Mutating a minibinder against UPF0235 protein EON61_02940

The target is UPF0235 protein EON61_02940 from unclassified Alphaproteobacteria, or possibly one domain of it: MTTPCWRLVPGGAELRVRAQPNASKDAIEGQGEDASGQTYLKVRVRAVPEKGKANAAIEKLLARALGLAGSAVAIEKGETQRIKTVRISADGSIGAAIQALLDARDDR

The starting design is a 91-residue minibinder: HLSEKERKKIKKLMAKLKEAIAELEKLGNKEGAEKLKRMLSFMAKQLYGRSPVVRPSFRSYLNFLRIYEEQFKGDKSFAAAIEKVLKEVEQ

Co-folded model of the target and the binder:
Amino acid sequence: MTTPCWRLVPGGAELRVRAQPNASKDAIEGQGEDASGQTYLKVRVRAVPEKGKANAAIEKLLARALGLAGSAVAIEKGETQRIKTVRISADGSIGAAIQALLDARDDR
Amino acid sequence: HLSEKERKKIKKLMAKLKEAIAELEKLGNKEGAEKLKRMLSFMAKQLYGRSPVVRPSFRSYLNFLRIYEEQFKGDKSFAAAIEKVLKEVEQ
């Protein structure tokens, strides 16, 4: 069984994200997988990868997509890496919304 | 937007979750019952409340429940209640 790219933790969830800064648009592109079998949520932002701008844009995009306040979403690990761990502060039912983002291959 | 057919499947899932909650309460598993009550509240908000940016599909709710079952498999009555719901809605 492939390890999910998110898990419930005290106070919310942790979610693995692969970020593409300098993109033509801000978008959440569903689940991806690398050669090692690691899975993640694919995210693109227009923001440049400088001075935390891309990170702030990722946090804002995810918070908006999940229907949460901006302060509920924070990059916890990988601040300078493409693969990041995002902490989501919400009730555990937020996992259903996270799963919907991962399943969004139909562009819903 | 979810189709009417999709919304009916989600409502059926909500009904099965209500049955699971009642069973967990009878077994004295208050923590497990609360987890499913919170899920129901979330589902109701997605179906009847203001439109969020993302709306889970029936399949996404099932995928979430499988992760919920696995992550809390040490809570035997909770995991069993989830498994029963999954079996009933997939048949």

The site runs along a target helix carrying S93, A96, A97, Q99, A100, L101 and D103, and takes in nearby D91, A65 and a strand bearing W6, R7 and L8. Every structure and binding effect described here is a computational prediction rather than a measurement.

From binder helix 2, R38 forms a salt bridge with target D91, and F42 lies against target S93 and A96. In the following loop, V53 meets target A65, while V54 and P56 rest on the target helix. Binder helix 3 hydrogen-bonds to target D103 through S60 and N63, then reaches the target strand with F64, I67, Y68 and Q71. All mutations are in the binder, and the starting design is the first running best.

The first candidate, P56G + S60L + Q71K, scores far below the start. No reliable complex is predicted. Glycine removes the ring that sat on target A96 and A100, leucine cannot hydrogen-bond to target D103, and lysine replaces the amide that bonded to the target L8 backbone. Any of these could be responsible.

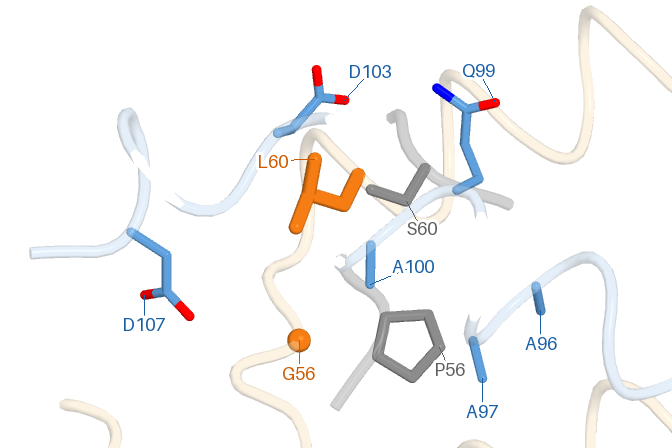
S60L and P56G near target A96, A100 and D103, with old side chains gray, new ones orange and target residues blue. Dashes in these pictures mark polar contacts in a single prediction; some don't hold up in repeat predictions, and the text doesn't count them.

F42N + S60N + F72N is expected to reduce affinity sharply, and the binder cannot be placed with confidence. Polar amides replace the ring on target S93 and A96, the serine bonded to target D103, and a ring that grazes target L8. Their effects cannot be separated.

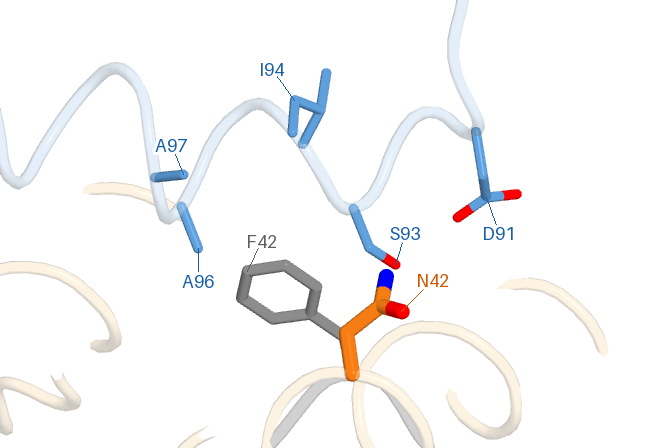
F42N laid onto the earlier design's pose, beside target S93, A96 and A97.

V54Y alone scores below the running best. Valine packs against target A97 and L101, whereas tyrosine keeps L101 and trades A97 for target A65 and A100. A compact branched side chain probably fits this patch better than a long aromatic one.

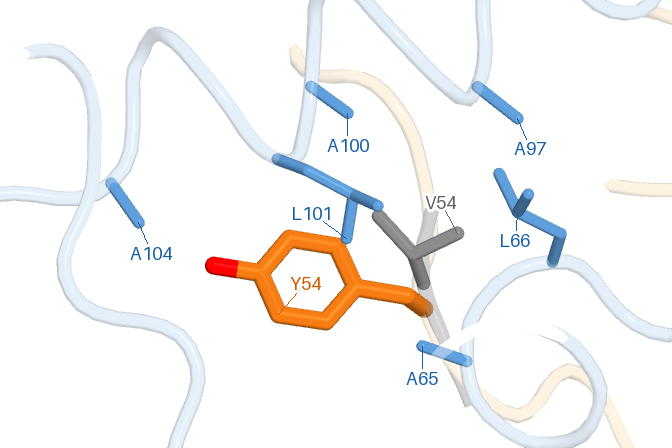
V54Y among target A65, A97, A100 and L101.

With V53L + I67L + Q71L, the candidate scores far below the running best and has no dependable pose. The first two mutations reshape hydrophobic side chains that met target A65, P4 and W6. The third removes the amide bonded to the target L8 backbone, a plausible cost that is not isolated here.

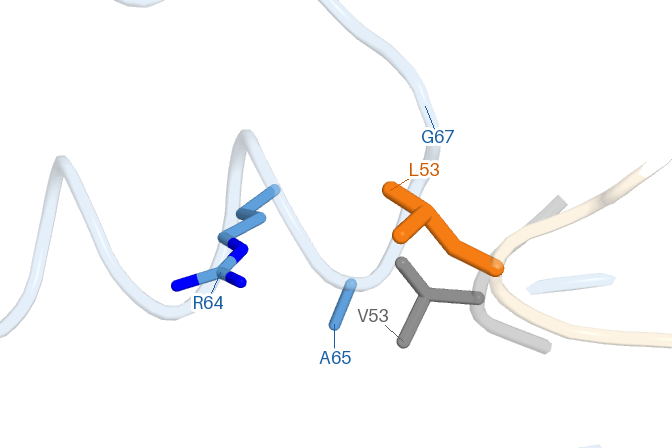
V53L laid onto the earlier design's pose, near target R64, A65 and G67.

R38Q + R55H + I67Y is expected to reduce affinity. Q38 still touches target D91 but loses the salt bridge, and position 55 has no steady contact either way. Y67 takes over the hydrogen bond to the target L8 backbone as binder Q71 lets go, and binder P56 loses target A96. The new bond apparently does not repay these losses.

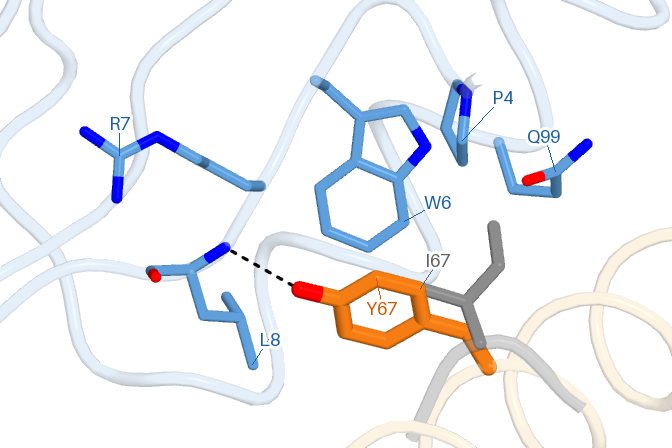
I67Y beside target P4, W6 and L8.

F42L scores far below the running best, leaving the binding mode uncertain. Leucine is still hydrophobic, but it may not cover target S93 and A96 as the flat ring does, at least in this version of the binder.

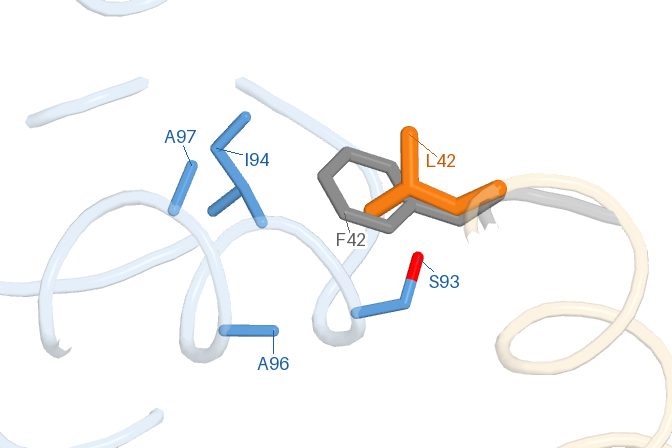
F42L next to target S93, A96 and A97.

The combination V53I + Y68L + Q71W is expected to reduce affinity greatly. I53 loses steady contact with target A65, and L68 only brushes target L8. W71 lies against target R7 and L8 without the backbone hydrogen bond, and binder N63 loses its bond to target D103. The added bulk seems a poor substitute for those polar contacts.

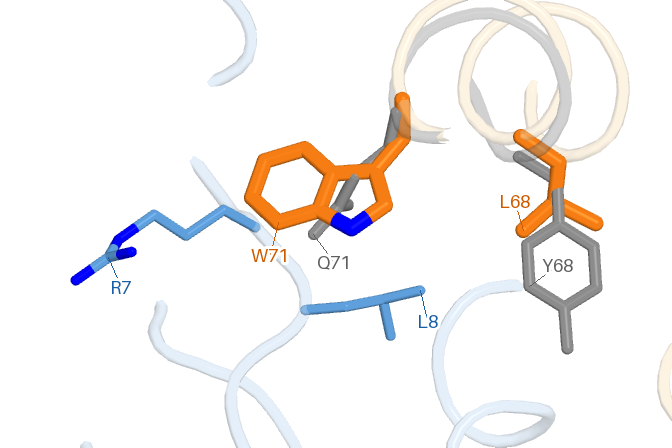
Q71W and Y68L with target R7 and L8.

V53A scores above the starting design and becomes the running best. Where valine packed against target A65, alanine only skims target R64 through G67, but binder V54 gains a backbone-to-backbone hydrogen bond with target A65. The smaller side chain probably lets the two main chains approach.

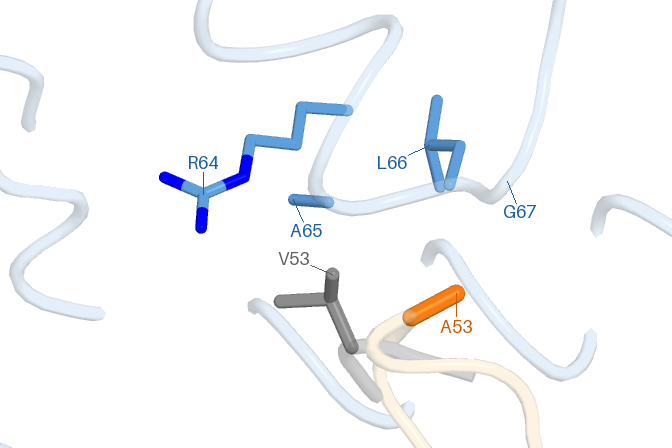
V53A facing target R64, A65, L66 and G67.

Adding K35L is expected to reduce affinity by a large margin. Neither residue touches the target steadily, so the contacts do not explain this. An effect on binder helix 2 itself is possible.

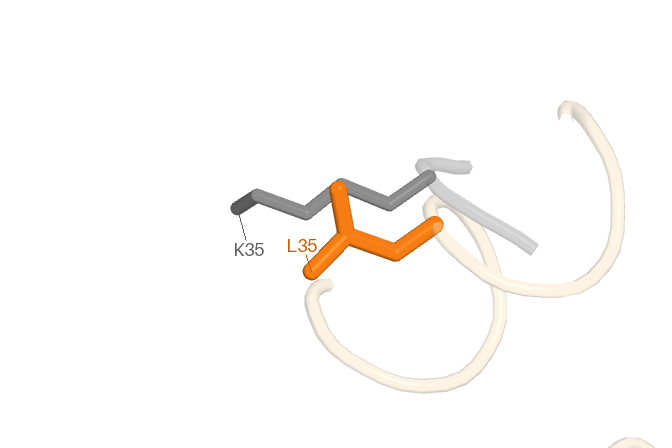
K35L, with no target residue close enough to draw.

P56F scores far below the running best, with no trustworthy placement on the target. Proline sits against target A96 and A100, whose small side chains allow a close approach, so a phenyl ring may simply be too large.

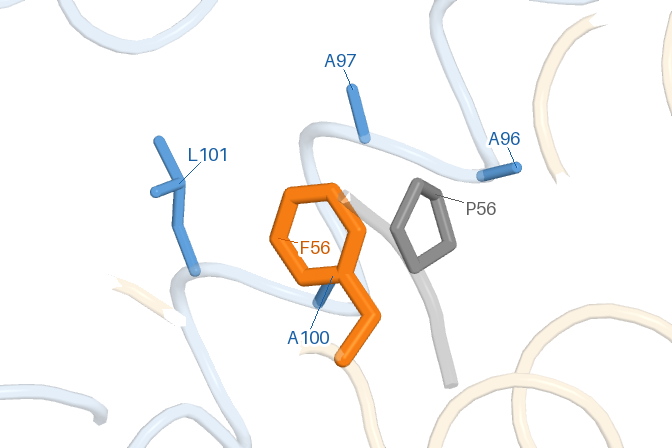
P56F beside target A96, A97, A100 and L101.

P56V + I67G + Y68L is expected to enhance affinity, and all three join V53A in the running best. V56 keeps target A96 and A100, L68 keeps target L8, and binder G67 largely withdraws from target W6. Binder Q71 gains packing on target R7, perhaps because its neighbors are smaller. Meanwhile, binder M39 loses its backbone hydrogen bond to target S93, and binder V54 loses its bond to target A65 and its packing on target A100. No single mutation can take the credit.

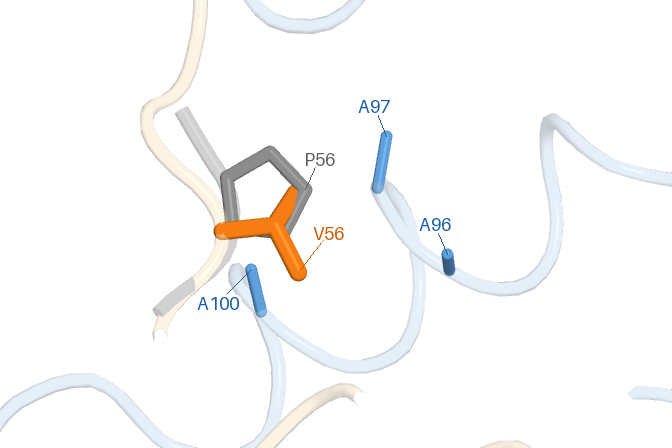
P56V against target A96, A97 and A100.

E34K scores about level with the new running best and is not kept. Binder L68 picks up target W6, but position 34 has no steady target contact with either charge, which may be why the reversal matters little.

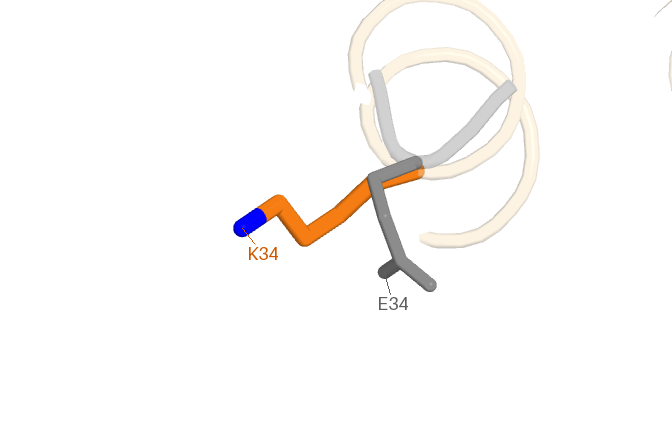
E34K, with no target residue near enough to show.

R38E + M39F + R55L scores below the running best. The salt bridge to target D91 gives way to a pair of nearby negative charges. E38 and F39 make backbone hydrogen bonds to target S93, and position 55 still only grazes target A100. Losing the favorable charge pair is the likeliest cause, consistent with the candidate containing R38Q.

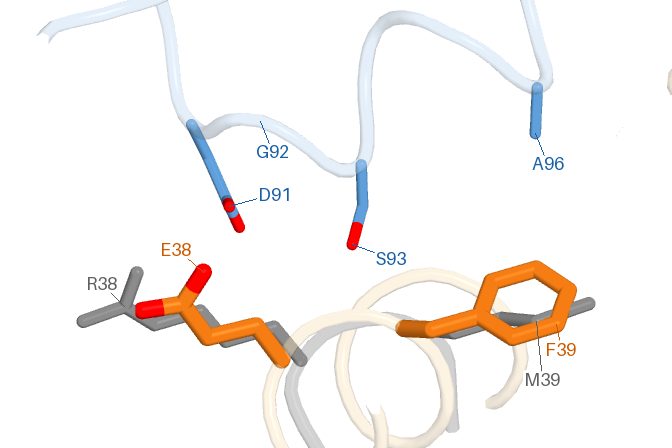
R38E and M39F near target D91, G92 and S93.

On its own, Q71F is expected to reduce affinity severely, and no convincing complex emerges. Glutamine both packs against target R7 and L8 and hydrogen-bonds to the target L8 backbone. A phenyl ring cannot make that bond, which suggests that this strand needs a polar partner.

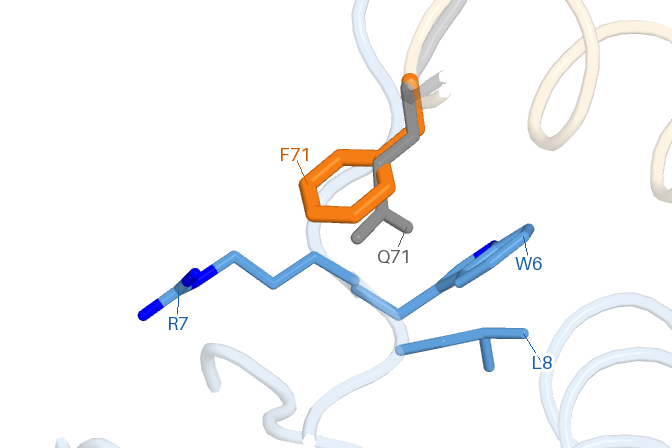
Q71F laid onto the earlier design's pose, beside target W6, R7 and L8.

F42N + R55I + E70L leaves predicted affinity about unchanged, so the running best stays. N42 loses target A96 and only skims target S93, I55 remains marginal at target A100, and L70 loosens the contact with target T3. Binder L68 gains target W6. Given F42L, this tolerance is surprising. The changed background or the accompanying mutations may compensate, but the contacts do not settle it.

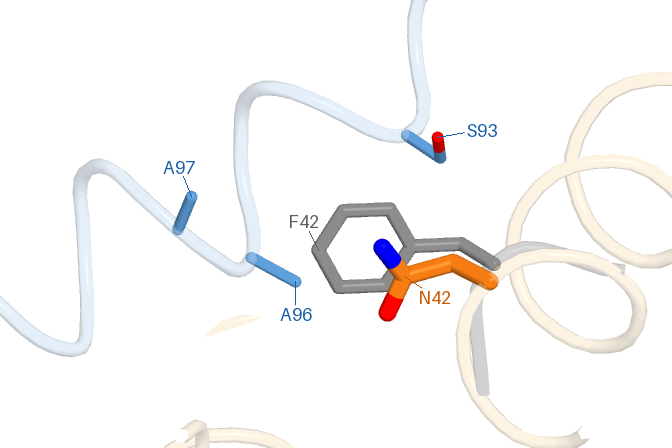
F42N near target S93, A96 and A97.

S60G + Y61I + E70D scores far below the running best and yields no reliable pose. Glycine removes the hydroxyl bonded to target D103 and may loosen the binder helix. The other mutations alter side chains resting on target A96 and T3, so the blame could be shared.

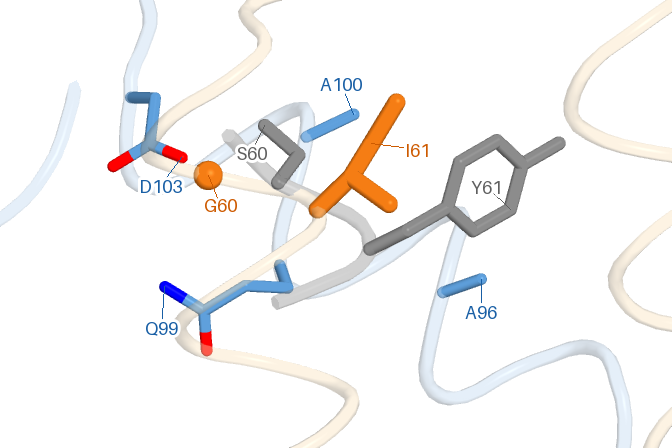
S60G and Y61I facing target A96, Q99, A100 and D103.

Q71N is expected to reduce affinity. The shorter amide keeps the hydrogen bond to the target L8 backbone but stops packing on target R7 and L8, and binder L68 also loses target L8. Backbone hydrogen bonds gained at target S93 and A65 do not make up the difference. Glutamine's length appears to matter along with its polarity.

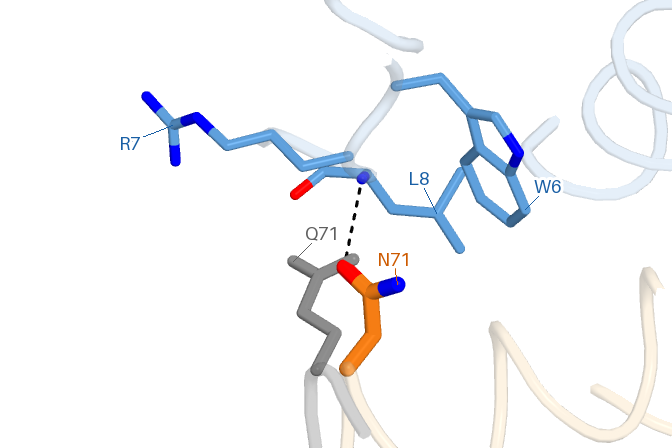
Q71N alongside target W6, R7 and L8.

E70D by itself scores about the same as the running best and is not carried forward. Packing on target T3 fades to a light touch on target T3 and P4, so this contact seems dispensable. That points to S60G, Y61I or both as the trouble in the earlier triple.

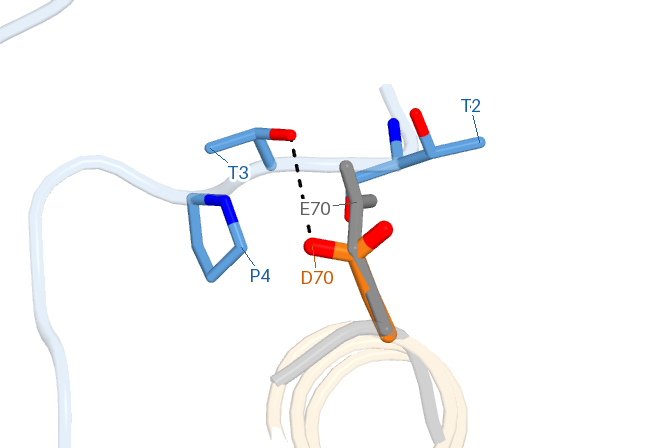
E70D near target T2, T3 and P4.

R59A + N63R + L68D scores far below the running best. The binder shifts, and none of the new side chains holds a steady contact. Position 59 had only grazed target D103, but N63 had bonded to it and L68 had packed on target L8, a poor partner for charged aspartate. Binder R38, V54 and V56 also lose packing, although binder F42 gains target A97.

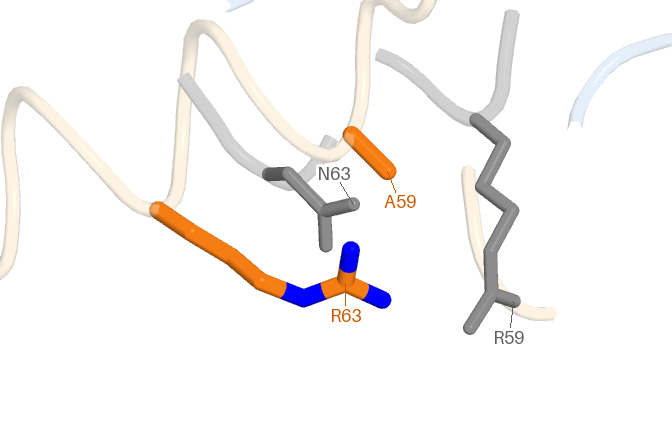
N63R and R59A, with the old binder laid onto the new pose and no target residue close enough to draw.

The overall best carries V53A + P56V + I67G + Y68L, scores far above the start and has a confidently predicted interface: HLSEKERKKIKKLMAKLKEAIAELEKLGNKEGAEKLKRMLSFMAKQLYGRSPAVRVSFRSYLNFLRGLEEQFKGDKSFAAAIEKVLKEVEQ

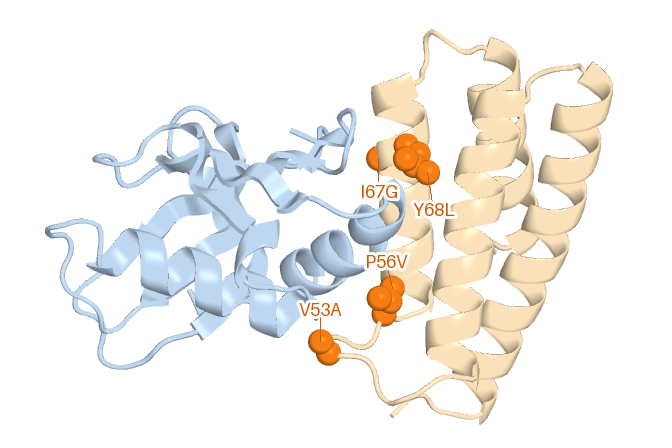
The whole final complex, with the target pale blue, the binder pale orange and side chains that differ from the start as orange spheres.

Along the target helix, the predictions favor compact hydrophobic side chains in the binder loop: V54 on target A97 and L101, and V56 on target A96 and A100, with a small alanine at binder position 53. Binder F42, Y61 and F64 add aromatic cover around target A96, although the need for F42 seems to depend on context and F64 is never varied. At the target strand, binder F64 meets W6, while binder L68 and F72 meet L8.

Around that packing, the predictions favor matched polar partners: binder R38 for target D91, binder S60 and N63 for target D103, and binder Q71 for the target L8 backbone. Of these, only Q71 is tested by single mutations, which suggest it needs both its amide and its reach. The predictions argue against aromatic bulk at binder positions 54, 56 and 71 and, less directly, against acids facing target D91 or L8. They also favor keeping binder K35 over leucine, even though it has no steady contact with the target.